Mutations in a nanobody designed against a nematode fibronectin type I domain-containing protein

The starting design is a nanobody (VHH) modelled against an abnormal cell migration protein 18-like fibronectin type I domain-containing protein from Tylenchomorpha. Every structure and outcome here is a computational prediction, not an experimental measurement.

Target: MESKIKTILTLITLFALIANIYGQGVCVHQGKEYRNGEEWTYRSFIMRCDVHHNYWQTKVVACVSLMGDRIPVGGQKSDRHGLWKCIQDPSGNTRLVQE

Starting nanobody: QVQLQESGGGLVQAGGSLRLSCAVSGSISSIYLMGWYRQAPGKQREFVASITSRGRTNYRDSVKGRFTISRDNAKNTVYLQMNSLKPEDTAVYYCNAVKLLGSDGLNQKAYWGQGTQVTVSS

A model of the two together, with the target as the first chain:
Amino acid sequence: MESKIKTILTLITLFALIANIYGQGVCVHQGKEYRNGEEWTYRSFIMRCDVHHNYWQTKVVACVSLMGDRIPVGGQKSDRHGLWKCIQDPSGNTRLVQE
Amino acid sequence: QVQLQESGGGLVQAGGSLRLSCAVSGSISSIYLMGWYRQAPGKQREFVASITSRGRTNYRDSVKGRFTISRDNAKNTVYLQMNSLKPEDTAVYYCNAVKLLGSDGLNQKAYWGQGTQVTVSS
């Protein structure tokens, strides 16, 4: 049991080192670094980091309703407060709206 | 697309100076932030300096007072004046431009240049 634990910890440390070496392309949002594909909540939105060879992008992928529901951009969901839509307008702004 | 081309790197003795340039082209109308990052061998890329479209600057603490970022809007070019260079400043320096989609600041796209090598010998 102790030997398996040491082996697991060694593998975790090696993966962390490898990820650090290959994780040069990160997104930066509010002073925090995020890895490719990582999601986080910022205000009433779920953000995602997309890393490419020569750029990175942070974007809104969903709104979060008052009930805590994830509503993808372009999607909608009804709850006891009404119908909620997650809208990205032509200017690129993202909003959660009630109808 | 935004394209970035760095220049001005090279080999310099400790205590010397270099001026890096970053020429920006392409769809530049919504770029609000330009900056410099650097990466030494075996290390993660780190922030060096940034400048907003309105001219507000920010610096990594270890370069404050030695490095100055500036921009020439007519030439769409950002500069990094590096004075009092130290061996620990040795790195590939990358220009970075951040473009906003919309006015809410939520959707951002940040582009990198190809990099320019700075080597400071003791």

Numbering is sequential along each chain and follows no antibody scheme. The nanobody engages mainly through CDR3. Its Q108, A110 and framework W112 pair their backbones with target T58, W56 and N54, lying alongside a target strand. Earlier in the loop, binder G102, S103 and D104 hydrogen-bond to the target's S91–T94 segment, while L106 rests against target Y42, F45 and V60. Each variant is compared with the parent, the best design up to that point.

(1) S103K + D104K ranks lower than the starting design. In the parent, both CDR3 residues hydrogen-bond to target N93, and D104 also bonds to the backbone of target T94. The variant has no reliable modelled placement. Long, positively charged lysines may be unable to reproduce these short-range polar contacts.

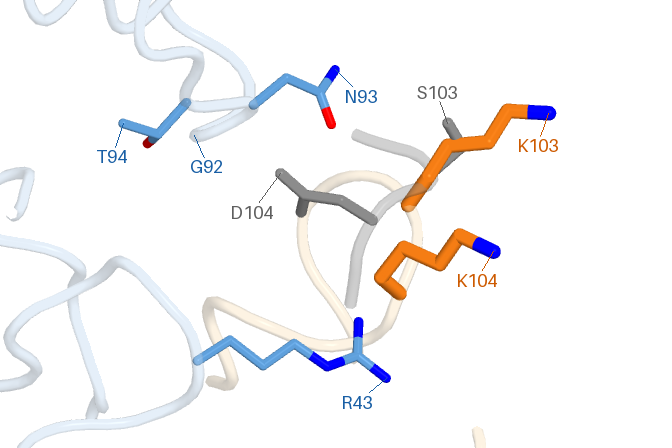
S103K + D104K near target R43, G92, N93 and T94, with old side chains gray, new ones orange and target residues blue. Only one of the repeated predictions is pictured each time, with dashes for its possible hydrogen bonds; the text follows the consensus of the predictions, so the two can differ.

(2) L101K + K109L is predicted to be deleterious. Within CDR3, L101 only grazes target Q57, S91 and G92, whereas K109 lies against target Y55 and Q57. Once the hydrophobic and charged side chains trade places, the complex cannot be modelled with confidence, and either mutation could be responsible.

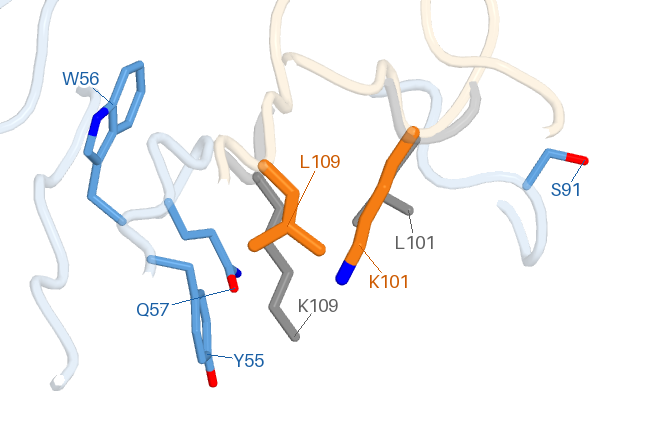
L101K + K109L near target Y55, W56, Q57 and S91.

(3) K109Y alone gives a poorer predicted binder. No dependable pose emerges to show what replaces the lysine's contacts with target Y55 and Q57. A rigid ring may be too bulky here, despite the chance to stack on the target tyrosine.

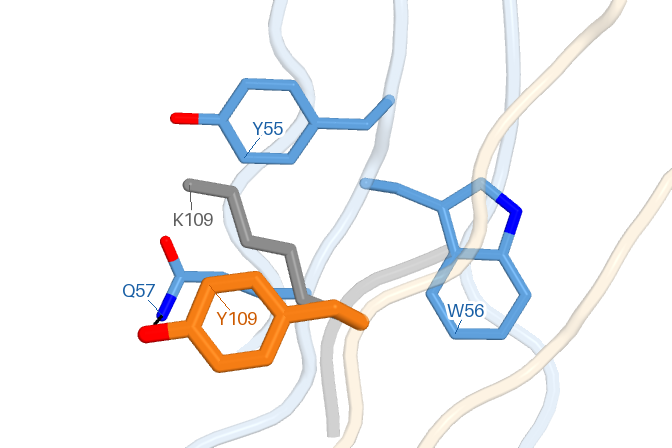
K109Y near target Y55, W56 and Q57.

(4) L106N + K109N is a predicted gain and becomes the parent. Binder N106 keeps the leucine's contacts with target Y42 and V60, exchanges F45 for M47, and hydrogen-bonds to target H29 and, through the backbone, to T58. Binder N109 leaves target Y55 but forms a hydrogen bond with Q57, a natural pairing of amides. Nearby, binder Q108 gains bonds to target T58 and the V28 backbone, while N107 comes off target K59. The added polar contacts may explain the gain, though neither mutation is isolated.

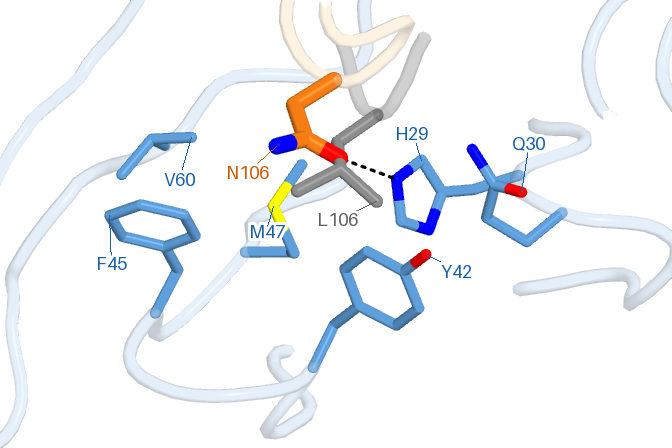
L106N near target H29, Y42, F45, M47 and V60, with the old binder superposed on the new pose.

(5) G102S + A110Q ranks far higher and is carried forward. Binder S102 sits against target G92, replacing the glycine's backbone bond to target S91. Q110 retains the alanine's backbone pairing and packing with target W56, and also reaches target V28, packing against it and hydrogen-bonding to its backbone. This plausibly ties CDR3 to another target strand, although S102 may contribute too. The pose shifts: binder Y37, L101 and N109 pick up target V28, Q57 and Y55, respectively, while N106 loses target H29, Y42 and M47.

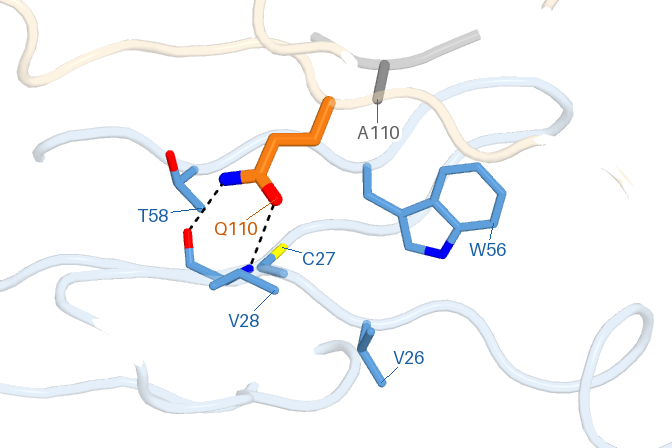
A110Q near target V26, C27, V28, W56 and T58.

(6) For S103T + Q110F, the prediction is a loss. Binder T103 preserves the serine's bonds to target N93 and adds packing and a backbone bond with target S91. F110 stays on target W56 but gives up V28, and its ring has no donor for that residue's backbone. In the shifted pose, binder Y37 also leaves target V28, and D104 loses its bond to target T94. The lost V28 contacts are a likely, though unproven, cause.

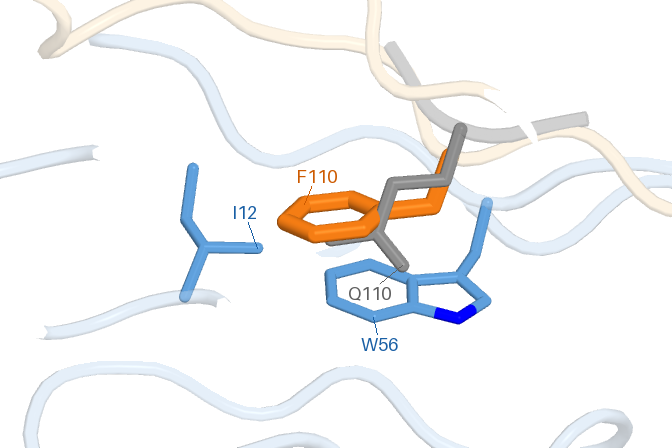
Q110F near target I12 and W56, with the old binder superposed on the new pose.

(7) N106A + N107D is predicted to be strongly deleterious. Where N106 packs against target V60, the small alanine only brushes the surface. Binder D107 keeps target K59 and the bond to the V60 backbone, but loses the bond to the backbone of target G92; binder D104 also releases target T94. Aspartate lacks asparagine's amide donor, which may matter more than any attraction to the target lysine.

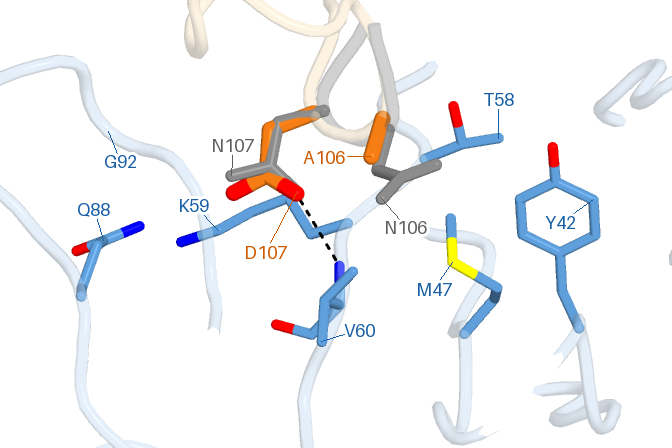
N106A + N107D near target Y42, M47, K59, V60 and G92.

(8) S103G + Q110Y ranks much lower, and its position on the target is uncertain. Glycine removes the hydroxyl available to target N93, and tyrosine replaces the amide that reaches target V28. The result echoes the aromatic substitution at 110 in variant 6, but again a mutation at 103 confounds it.

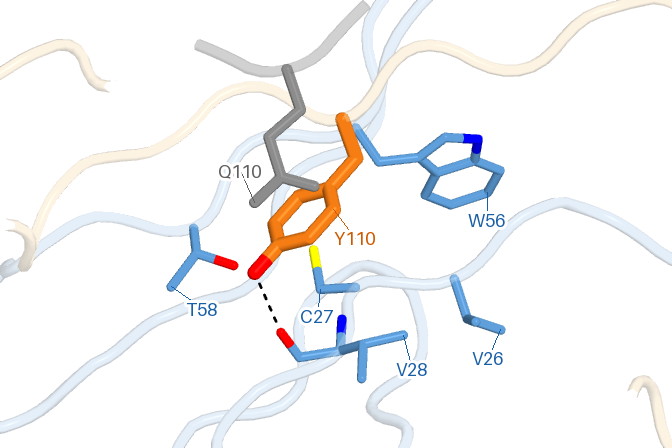
Q110Y near target V26, C27, V28, W56 and T58.

(9) N107G by itself produces a large predicted loss. The parent's asparagine, in the middle of CDR3, lies against target K59 and bridges the backbones of target V60 and G92. Without it, no trustworthy pose is found. The side chain probably anchors the loop between these target strands, and glycine's flexibility may add to the cost.

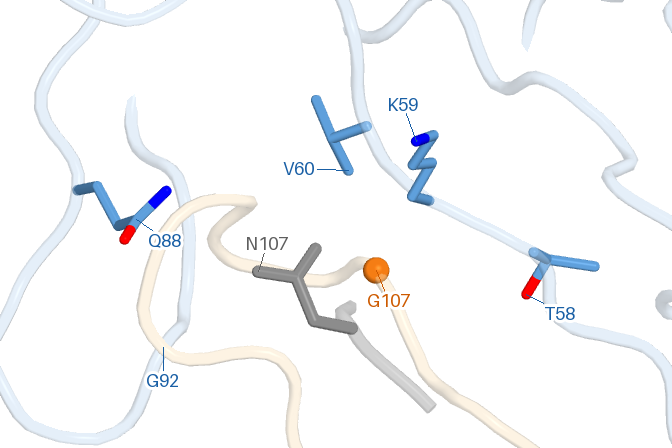
N107G near target T58, K59, V60, Q88 and G92.

(10) D104F + Y111F makes a much poorer predicted binder. In the parent, D104 contacts target N93 and T94, and Y111, at the end of CDR3, rests on target Y55. The variant cannot be placed reliably. Exchanging a small acid for a hydrophobic ring is the more drastic change, but the missing hydroxyl at 111 could also matter.

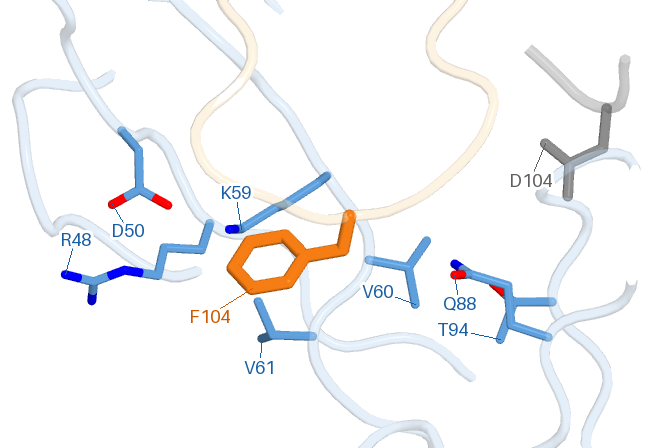
D104F near target R48, K59, V60, Q88 and T94, with the variant superposed on the earlier design's pose.

(11) S102H + N107H falls far below the parent. Binder S102 lies against target G92, and N107 bonds to the backbone of that same residue and of V60. Imidazole rings may crowd this shared site, although the modelled complex is too uncertain to show it.

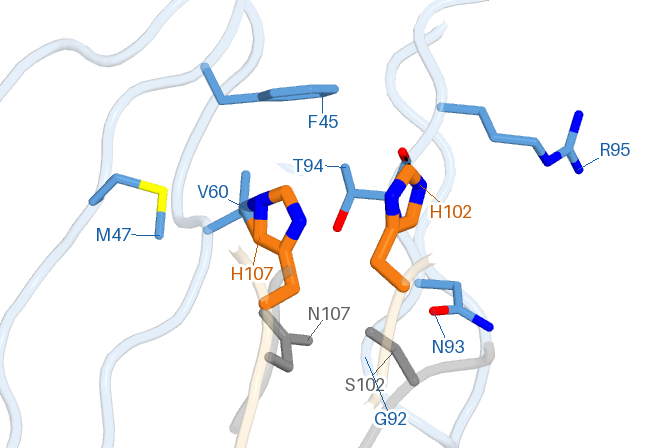
S102H + N107H near target M47, V60, G92, N93 and T94.

(12) N107G + Y111N is another large predicted loss, with no convincing pose. It removes both the asparagine bridging target V60 and G92 and the ring that lies on target Y55. Because N107G alone has a similar outcome, little can be concluded about position 111.

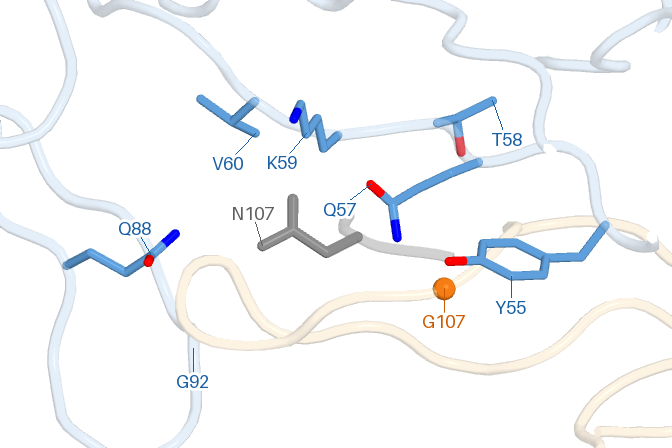
N107G near target K59, V60, Q88 and G92, with the variant superposed on the earlier design's pose.

(13) N106V is predicted to be beneficial and becomes the new parent. The asparagine's packing is by now limited to target V60; valine instead settles against target Y42 and M47. A compact hydrophobic side chain appears to suit these aromatic and methionine surfaces better than an amide does. Binder S103 gains a backbone bond with target S91, while D104 loses its bond to target T94, so that contact is evidently dispensable.

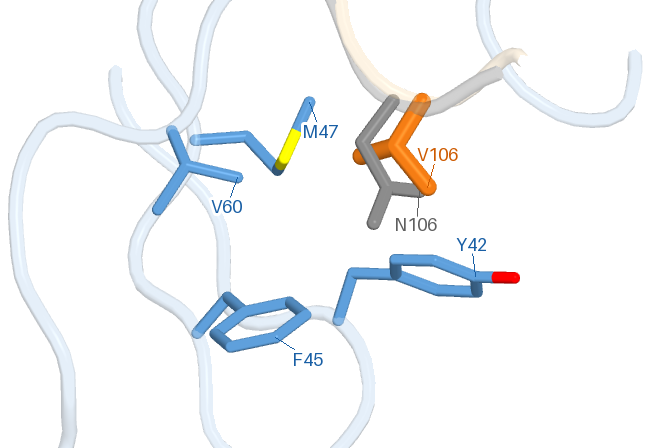
N106V near target Y42, F45, M47 and V60.

(14) N107D + Q110E ranks far lower. Each mutation turns an amide into an acid of nearly the same shape. Binder D107 again loses the target G92 backbone while keeping K59 and V60, and E110 holds target W56 but loses V28. The pose shifts, with framework W112 also leaving target V28 and pairing with N54. The pattern suggests that the parent's amides donate hydrogen bonds to backbone carbonyls, which carboxylates cannot do.

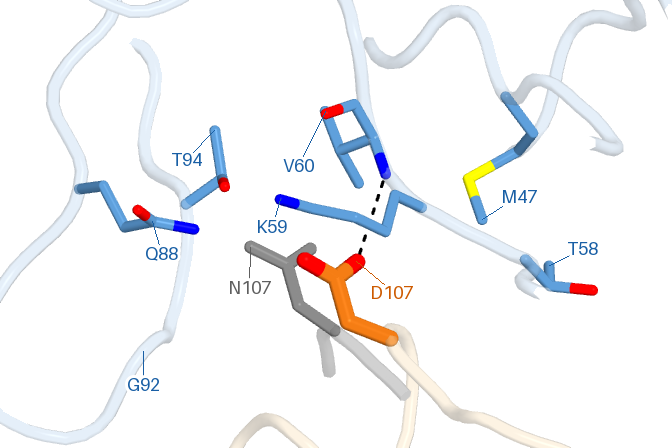
N107D near target K59, V60, Q88, G92 and T94.

(15) D104Y + V106F is predicted to be highly deleterious. Large rings replace the aspartate on target N93 and the valine on target Y42 and M47, and no credible pose results. Crowding is possible at either site; the outcome resembles that of variant 10, which also carries an aromatic residue at 104.

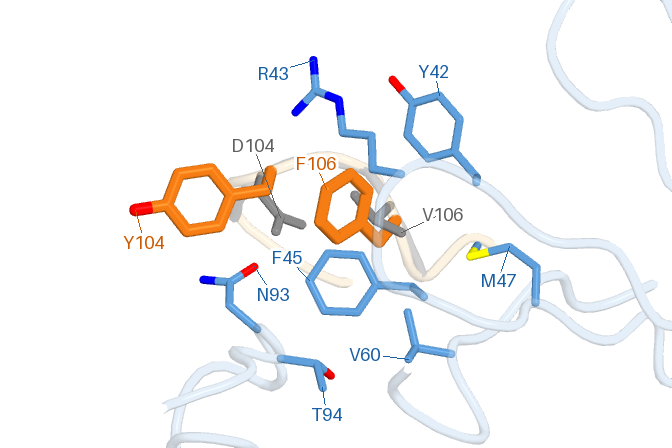
D104Y + V106F near target Y42, F45, M47, N93 and T94.

(16) D104E + N109E yields a far poorer predicted binder. Yet E104 keeps the aspartate's contacts with target N93, and E109 still lies on target Y55 and bonds to Q57, so the local contacts do not explain the loss. The longer side chains or added charge may disturb the loop indirectly: binder N107 loses target G92, L101 leaves target Q57, and Q1 leaves target N54 as W112 pairs with it.

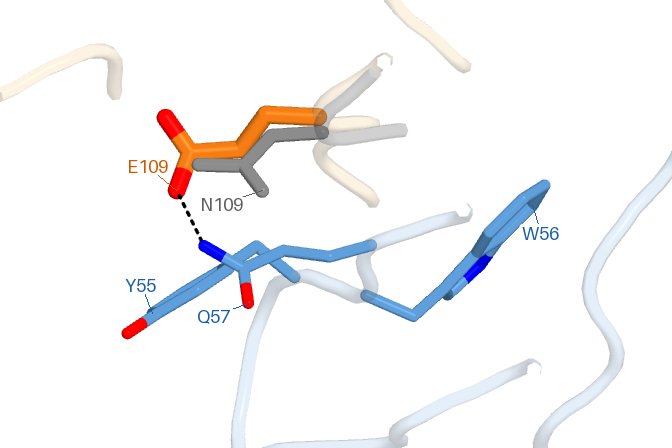
D104E + N109E, shown at position 109 near target Y55, W56 and Q57.

The best design overall is variant 13, which differs from the start by G102S + L106V + K109N + A110Q. It ranks far higher than the starting design, and its interface is predicted with confidence.

Final nanobody: QVQLQESGGGLVQAGGSLRLSCAVSGSISSIYLMGWYRQAPGKQREFVASITSRGRTNYRDSVKGRFTISRDNAKNTVYLQMNSLKPEDTAVYYCNAVKLLSSDGVNQNQYWGQGTQVTVSS

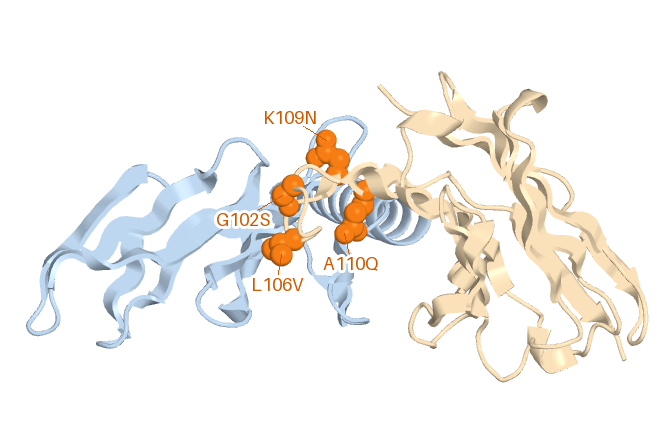
The final complex, with the target pale blue, the binder pale orange and side chains that differ from the start shown as orange spheres.

The predictions favor a CDR3 that pairs its backbone with target W56 and T58, through binder positions 110 and 108, and uses neutral amides to reach neighboring strands. N107, bridging target V60 and G92, has the most direct support. Q110 reaches target V28 and N109 bonds to target Q57, though each arrives with a second mutation. A compact hydrophobic residue, valine, is favored at 106 against target Y42 and M47. Small polar residues at 102–104 follow the target's S91–N93 segment, while binder Y111 rests on target Y55 and framework W112 covers target G25, V28 and W56.

The predictions disfavor glycine at 107 and tyrosine at 109, each tested alone. On the weaker evidence of paired mutations, they also argue against acids at 107, 109 and 110, lysines at 103 and 104, and bulky rings at 102, 104, 106, 107 and 110.